The target was Sfp, the 4'-phosphopantetheinyl transferase of Bacillus subtilis: MKIYGIYMDRPLSQEENERFMSFISPEKREKCRRFYHKEDAHRTLLGDVLVRSVISRQYQLDKSDIRFSTQEYGKPCIPDLPDAHFNISHSGRWVICAFDSQPIGIDIEKTKPISLEIAKRFFSKTEYSDLLAKDKDEQTDYFYHLWSMKESFIKQEGKGLSLPLDSFSVRLHQDGQVSIELPDSHSPCYIKTYEVDPGYKMAVCAAHPDFPEDITMVSYEELL

The starting binder was a 74-residue minibinder: MDIIKRFLALSARFYANPDNPEELVKIKPELKEVLDFVAEHFDDDYDRKLEYARQALEDGELEVAVYLAELIVN

This is the structural model for those sequences.
Amino acid sequence: MKIYGIYMDRPLSQEENERFMSFISPEKREKCRRFYHKEDAHRTLLGDVLVRSVISRQYQLDKSDIRFSTQEYGKPCIPDLPDAHFNISHSGRWVICAFDSQPIGIDIEKTKPISLEIAKRFFSKTEYSDLLAKDKDEQTDYFYHLWSMKESFIKQEGKGLSLPLDSFSVRLHQDGQVSIELPDSHSPCYIKTYEVDPGYKMAVCAAHPDFPEDITMVSYEELL
Amino acid sequence: MDIIKRFLALSARFYANPDNPEELVKIKPELKEVLDFVAEHFDDDYDRKLEYARQALEDGELEVAVYLAELIVN
Repeated sequence: MKIYGIYMDRPLSQEENERFMSFISPEKREKCRRFYHKEDAHRTLLGDVLVRSVISRQYQLDKSDIRFSTQEYGKPCIPDLPDAHFNISHSGRWVICAFDSQPIGIDIEKTKPISLEIAKRFFSKTEYSDLLAKDKDEQTDYFYHLWSMKESFIKQEGKGLSLPLDSFSVRLHQDGQVSIELPDSHSPCYIKTYEVDPGYKMAVCAAHPDFPEDITMVSYEELL
Repeated sequence: MDIIKRFLALSARFYANPDNPEELVKIKPELKEVLDFVAEHFDDDYDRKLEYARQALEDGELEVAVYLAELIVN
């Protein structure tokens, strides 16, 4: 399992943007040109190029020769490399991806003021009770811990809306361990949180517990 | 008028008076229009928030749908 992160400490230059755009598909280039926010276009571009760069090195392929597709529920994949499992997330200044030999999910969320109606709608009764039991100054952080952990699981499963968020329960324990309540028939699943930035919550869900201690930081120069 | 700016102004009024029937009537068609615009003009690389927002709108859960739409567009 390998986990990579880009921290966007500055905007892409015009030259960097043009070079990164040259690696991605014509369809994705056109989509990025239509984005309402320029920053969304840069995050999407960096996420695409990051995956291409990692896969290019591992499989000795040119970045531009990697062809992305989507699975039934929209999860990105590389059909020519069915054993290359990956997942991408971005929020605010962070672009992250995870890679494994088995299905993997990753999620990062910039923390913002929460809505308890959202928590009530999407969290299980146990999780909602856990959230309400937190002091109010801790509720935002715990909300985004729950959200990122649950999204990482859903994205690892790759089943879209057919797996409701409120149909399972996760808990972040005081020792930093994560538990997930699953049916006995479900394959083993493991979740780890990463503290990459105090303004963000991040989680990874994998089919095995061999998580790296830290994520690997990647600069724009390393992607060129 | 910019569709995103119009929606954000309307959503701010919605949150100020969430039980106001007049604001409910205004926000629902605006939200549908915004979510269709998001599908074309925002990143959807397996970002499940759009799917959750669309499901909430279909189920009549307007407060949930408005919150998720704001989270996407801000």

The site on Sfp ran from an aromatic loop (Phe35, Tyr36, His37), past His90 and Glu109, to a hydrophobic patch (Ile118, Phe122, Trp147, Leu161, Leu165) bordered by Arg121 and Glu151. None of these binders was made or assayed; structures and outcomes alike were computed. Each design was compared with the parent sequence, the best up to that point, and substituted residues always belong to the binder.

## Design 1

This design put tyrosine in place of Asp43, lysine in place of Asp44, phenylalanine in place of Tyr52 and arginine in place of Glu63. On the target, Asp43 had hydrogen-bonded to Thr44 and His90, and Tyr52 to Glu151; Asp44 had touched Lys31, and Glu63 lay near Glu117.

The substitutions were predicted to lower binding. Arg63 paired with target Glu117, but those hydrogen bonds vanished and Lys44 found no partner, losses that probably outweighed the gain.

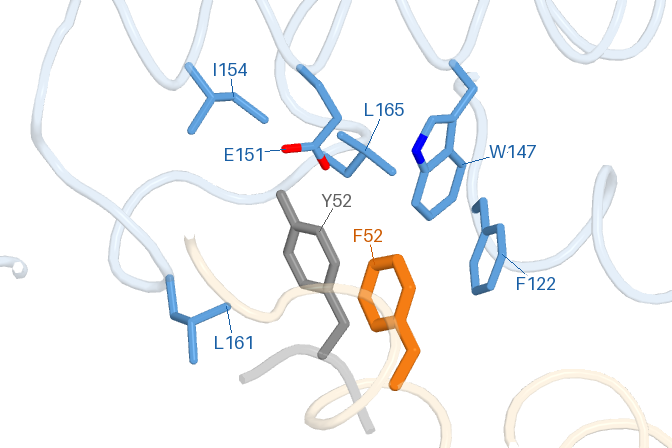
Phenylalanine (orange) in place of Tyr52 (gray), with target residues including Phe122, Glu151 and Leu165 (blue). Throughout, dashed lines are the polar contacts of just the one model drawn; the description keeps to bonds found in a majority of the models.

## Design 2

Valine went in place of Ile4 and tyrosine in place of His41. Both old residues had contacted target Tyr36, and His41 also bonded to the backbone of target Arg34.

The modelled interaction lost much of its strength against the parent sequence. Tyr41 lay against target Lys31 and Arg34, while Val4 hardly reached Sfp. The binder also shifted, which may have mattered more than either side chain.

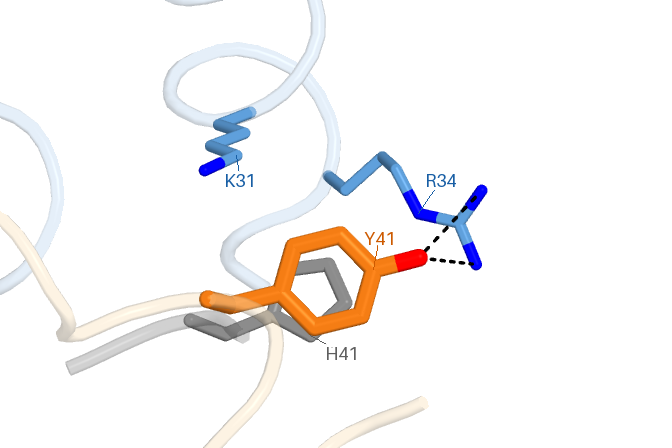
Tyrosine in place of His41 near target Lys31 and Arg34, with the old binder overlaid on the new pose.

## Design 3

Next came threonine in place of Asp43, the loop partner of target Thr44 and His90, and tryptophan in place of Leu68, which had touched target Phe122.

The predicted verdict was an equivalent binder, so the parent sequence stayed. Thr43 gave up aspartate's hydrogen bonds, while Trp68 reached target Trp147, perhaps compensating.

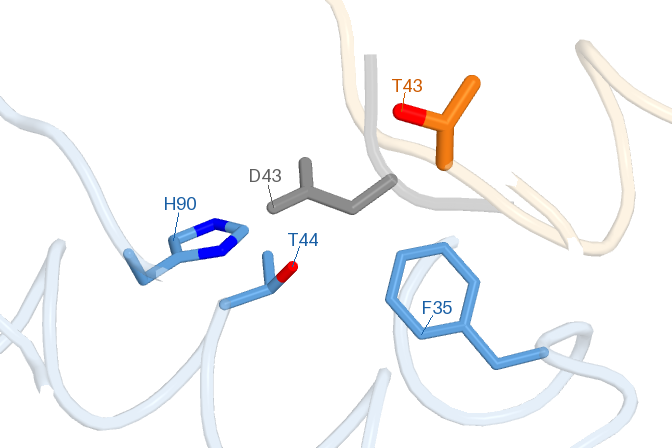
Threonine in place of Asp43, with target Phe35, Thr44 and His90.

## Design 4

Alanine stood in place of Glu51, which had rested on target Leu161, and serine in place of Tyr67, which had bonded to the target backbone at Pro113.

This variant was computed to bind better and became the parent sequence. Ala51 still met Leu161, and Ser67 bonded to the target backbone at Ser115. Removing a charge beside leucine, or bulk from helix 4, may have eased the fit, but neither change was isolated.

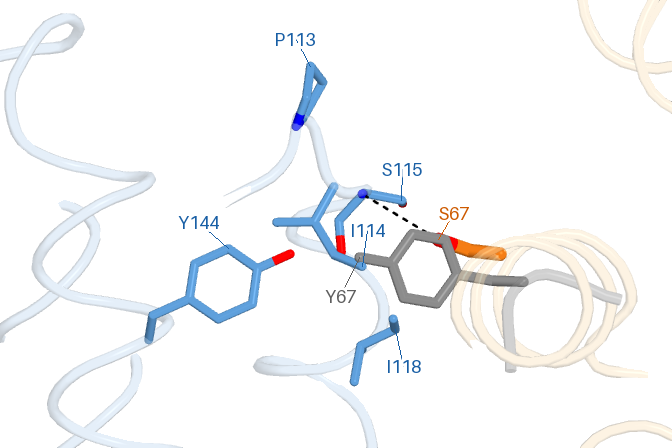
Serine in place of Tyr67, with target Pro113, Ser115 and Ile118.

## Design 5

This design had methionine in place of Lys49, which had paired with target Glu109, and leucine in place of Val64, which had sat against target Ile118 and Phe122.

The predicted effect was neutral, and neither substitution was kept. Met49 lost the salt bridge but stayed on target Trp147, and Leu64 left Phe122. New hydrogen bonds elsewhere may have offset this.

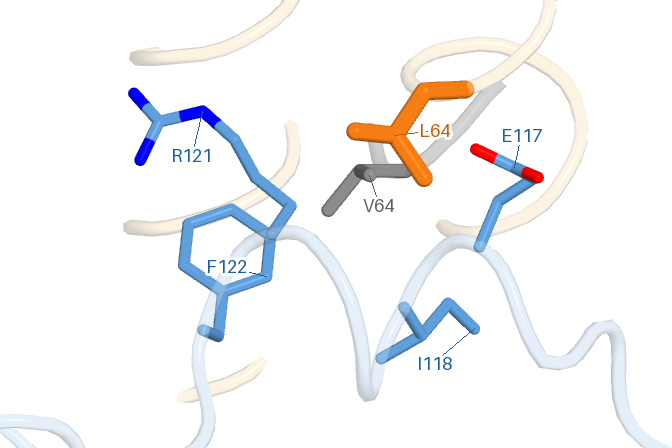
Leucine in place of Val64, with target Glu117, Ile118, Arg121 and Phe122.

## Design 6

Isoleucine went in place of Phe37, a neighbor of target Tyr36, and tryptophan in place of Tyr52, which had rested on target Phe122 and Leu165.

With both introduced, the prediction was looser binding. Trp52 touched more of the hydrophobic patch and Ile37 still met Tyr36, but binder Asp2 and Ile4 lost that tyrosine. The larger ring may have altered how the binder sat.

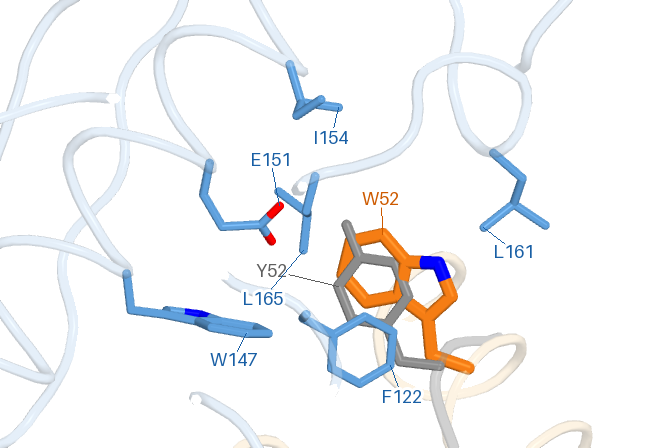
Tryptophan in place of Tyr52, with target Phe122, Trp147, Glu151 and Leu165.

## Design 7

Glutamine was put in place of Asp45, a loop residue hydrogen-bonded to target His90, and glycine in place of Glu70, which had no lasting target contact.

The pair was predicted to raise binding slightly and was carried forward. Gln45 kept the bond, and Gly70 made no contact. The contacts did not explain the gain, though shedding negative charge may have helped.

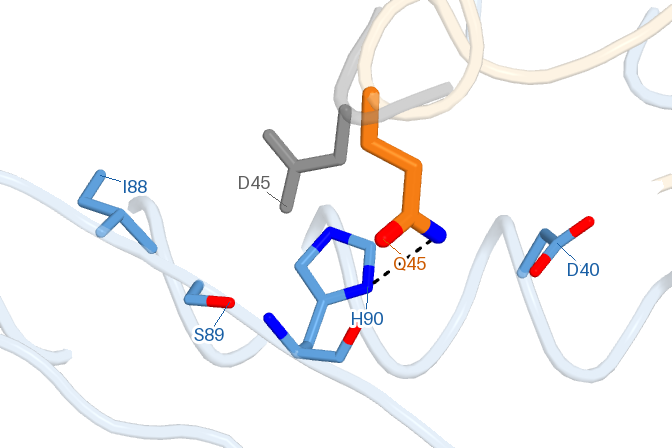
Glutamine in place of Asp45, with target Asp40 and His90.

## Design 8

Leucine stood in place of Phe42, which had lain against target Tyr36 and His37, and tryptophan in place of Leu68, then touching target Ile118 and Trp147.

The modelled interaction was far weaker than that of the parent sequence. Trp68 added contacts, but Leu42 only grazed the target. Since Trp68 had been tolerated in design 3, losing the Phe42 ring was the likelier cause.

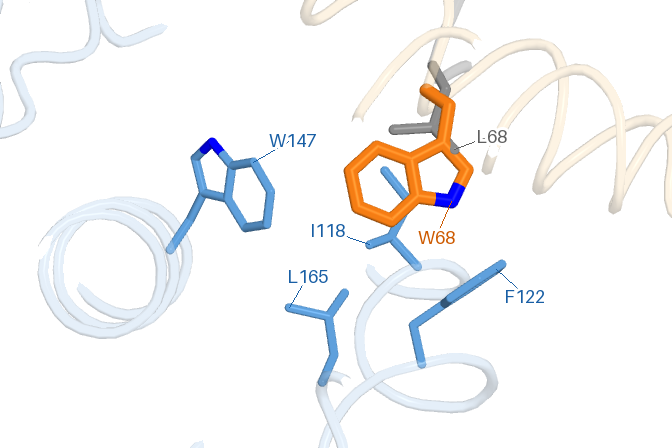
Tryptophan in place of Leu68, with target Ile118, Phe122, Trp147 and Leu165.

## Design 9

This design combined valine in place of Ile4, alanine in place of Asp47, glutamine in place of Arg54 and aspartate in place of Glu61. Only Ile4 and Glu61 had steady target partners, Tyr36 and Arg121 respectively.

The computed verdict was an equivalent binder, leaving the parent sequence unchanged. Asp61 preserved the salt bridge, and although Val4 withdrew from Tyr36, a backbone bond from binder Ile3 possibly made up for it.

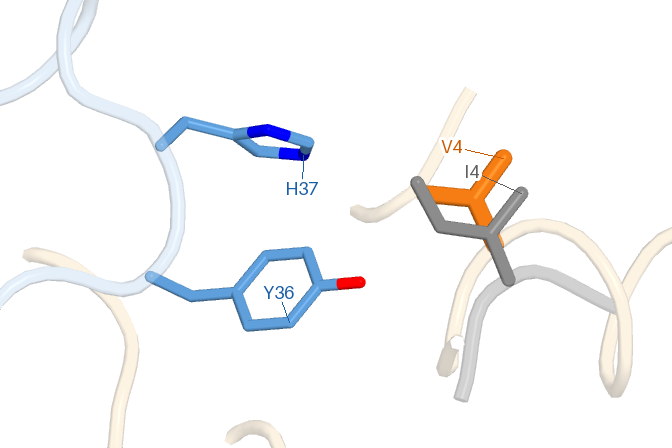
Valine in place of Ile4, with target Tyr36 and His37.

## Design 10

Valine in place of Ile4 and tyrosine in place of His41 returned, with glutamate in place of Val25 and lysine in place of Pro29. Ile4 and His41 had contacted target Tyr36; the others lay off the interface.

The variant was predicted to bind as well as the parent sequence, which was retained. Val4 met target His37, and Tyr41 target Arg34. The contrast with design 2 suggested that this pair's cost depended on the surrounding sequence.

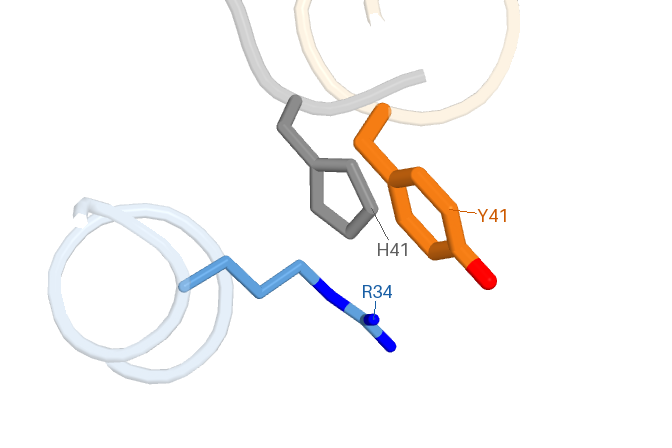
Tyrosine in place of His41 near target Arg34, with the old binder overlaid on the new pose.

## Design 11

Aspartate went in place of Gln45, the partner of target His90, and arginine in place of Gln55, which had brushed target Arg121 and Phe122.

The computed effect was unfavorable. Asp45 touched His90 without a hydrogen bond, and Arg55 made only glancing contact. Repulsion was plausible at both positions, with Asp45 near target Asp40 and Arg55 near Arg121.

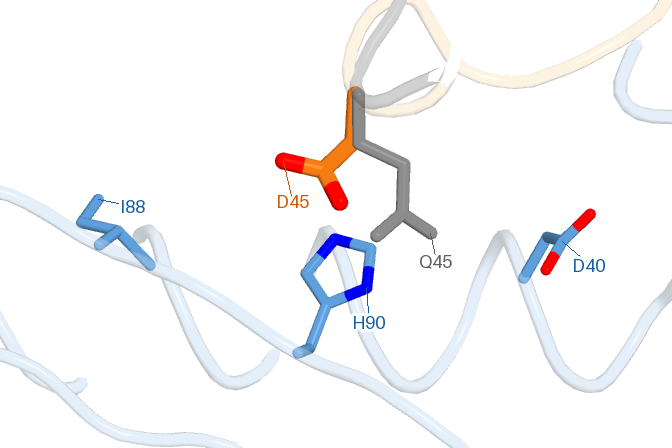
Aspartate in place of Gln45, with target Asp40, Ile88 and His90.

## Design 12

This design carried valine in place of Ile4, alanine in place of Asp47, glutamate in place of Gln55 and threonine in place of Asn74. On the target, Ile4 had touched Tyr36, Gln55 had grazed Arg121 and Asn74 had made a backbone bond to Lys112; Asp47 had no partner.

Together they gave slightly tighter predicted binding and a new parent sequence. Glu55 formed a salt bridge with Arg121, while the other three hardly met the target. That bridge was a plausible contributor, though never tested alone.

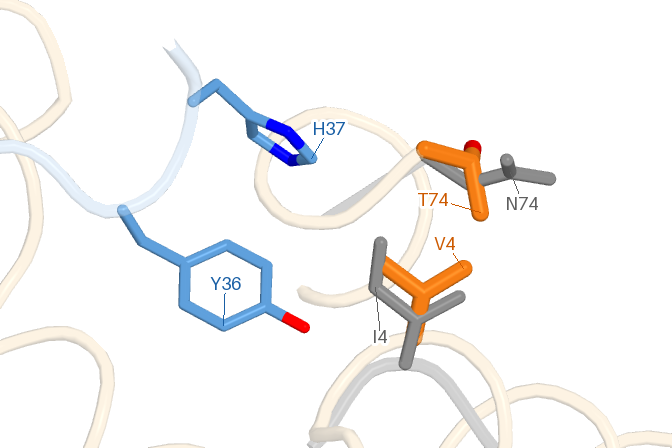
Valine in place of Ile4 and threonine in place of Asn74, with target Tyr36 and His37.

## Design 13

Histidine stood in place of Lys49, the partner of target Glu109, and aspartate in place of Thr74, which had skimmed target Lys112.

These substitutions were expected to lower binding. His49 stayed on target Trp147 without the salt bridge, and Asp74 gained nothing. Design 5 had tolerated losing that bridge, so its loss was probably only part of the reason.

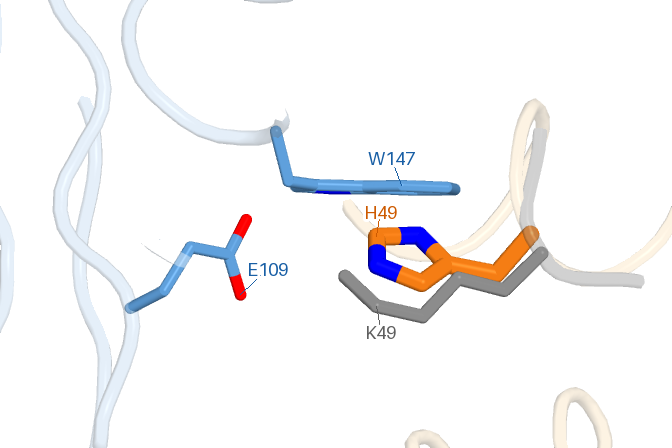
Histidine in place of Lys49, with target Glu109 and Trp147.

## Design 14

Tyrosine went in place of His41, which had bonded backbone to backbone with target Tyr36, and serine in place of Thr74, near target Lys112.

The modelled interaction kept its strength, and the parent sequence stood. Tyr41 preserved the bond, presumably because it needed no particular side chain, and Ser74 made a backbone bond to Lys112.

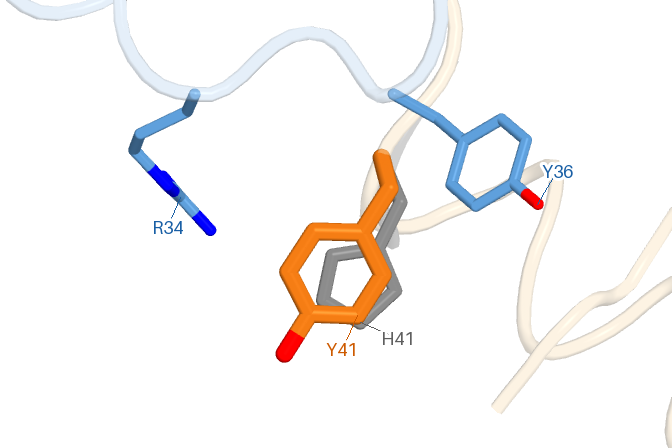
Tyrosine in place of His41, with target Arg34 and Tyr36.

## Design 15

This design put aspartate in place of Asn20, valine in place of Leu24, methionine in place of Glu55 and aspartate in place of Glu61. The first two lay off the interface; both glutamates had paired with target Arg121.

The predicted verdict was an equivalent binder, which was not adopted. Both salt bridges disappeared, but Met55 settled on target Phe122, perhaps trading charge pairing for hydrophobic contact.

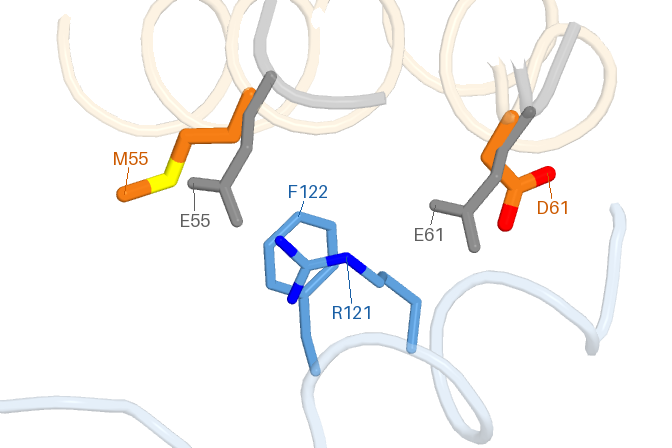
Methionine in place of Glu55 and aspartate in place of Glu61, with target Arg121 and Phe122.

## What the predictions favored

Design 12 was the overall best, predicted to bind far better than the start, with a confidently modelled interface: MDIVKRFLALSARFYANPDNPEELVKIKPELKEVLDFVAEHFDDQYARKLAYAREALEDGELEVAVSLAGLIVT

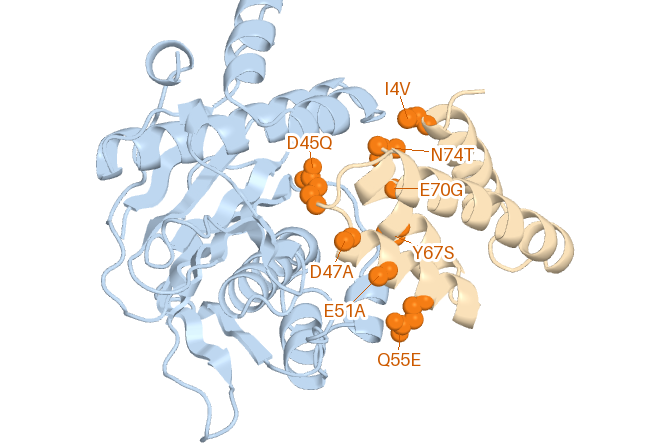
The final complex, with the target pale blue, the binder pale orange and side chains differing from the start as orange spheres.

At the target's aromatic loop, the predictions favored a binder with rings at Phe37 and especially Phe42. Nearby, they favored polar binder residues: Asp43 for target Thr44, Asp44 for Lys31, and uncharged Gln45 for Asp40 and His90.

The hydrophobic patch was best covered by binder Tyr52, Val64 and Leu68, flanked by small Ala51 and Ser67. Around it, binder Arg48 and Lys49 paired with target Glu151 and Glu109, and binder Glu55, Asp59 and Glu61 with target Arg121, although methionine was tolerated at positions 49 and 55.

The predictions disfavored designs with leucine at binder position 42, aspartate at 45, histidine at 49, phenylalanine or tryptophan at 52, or arginine at 55. Each came with other substitutions, so these cautions remain inferences.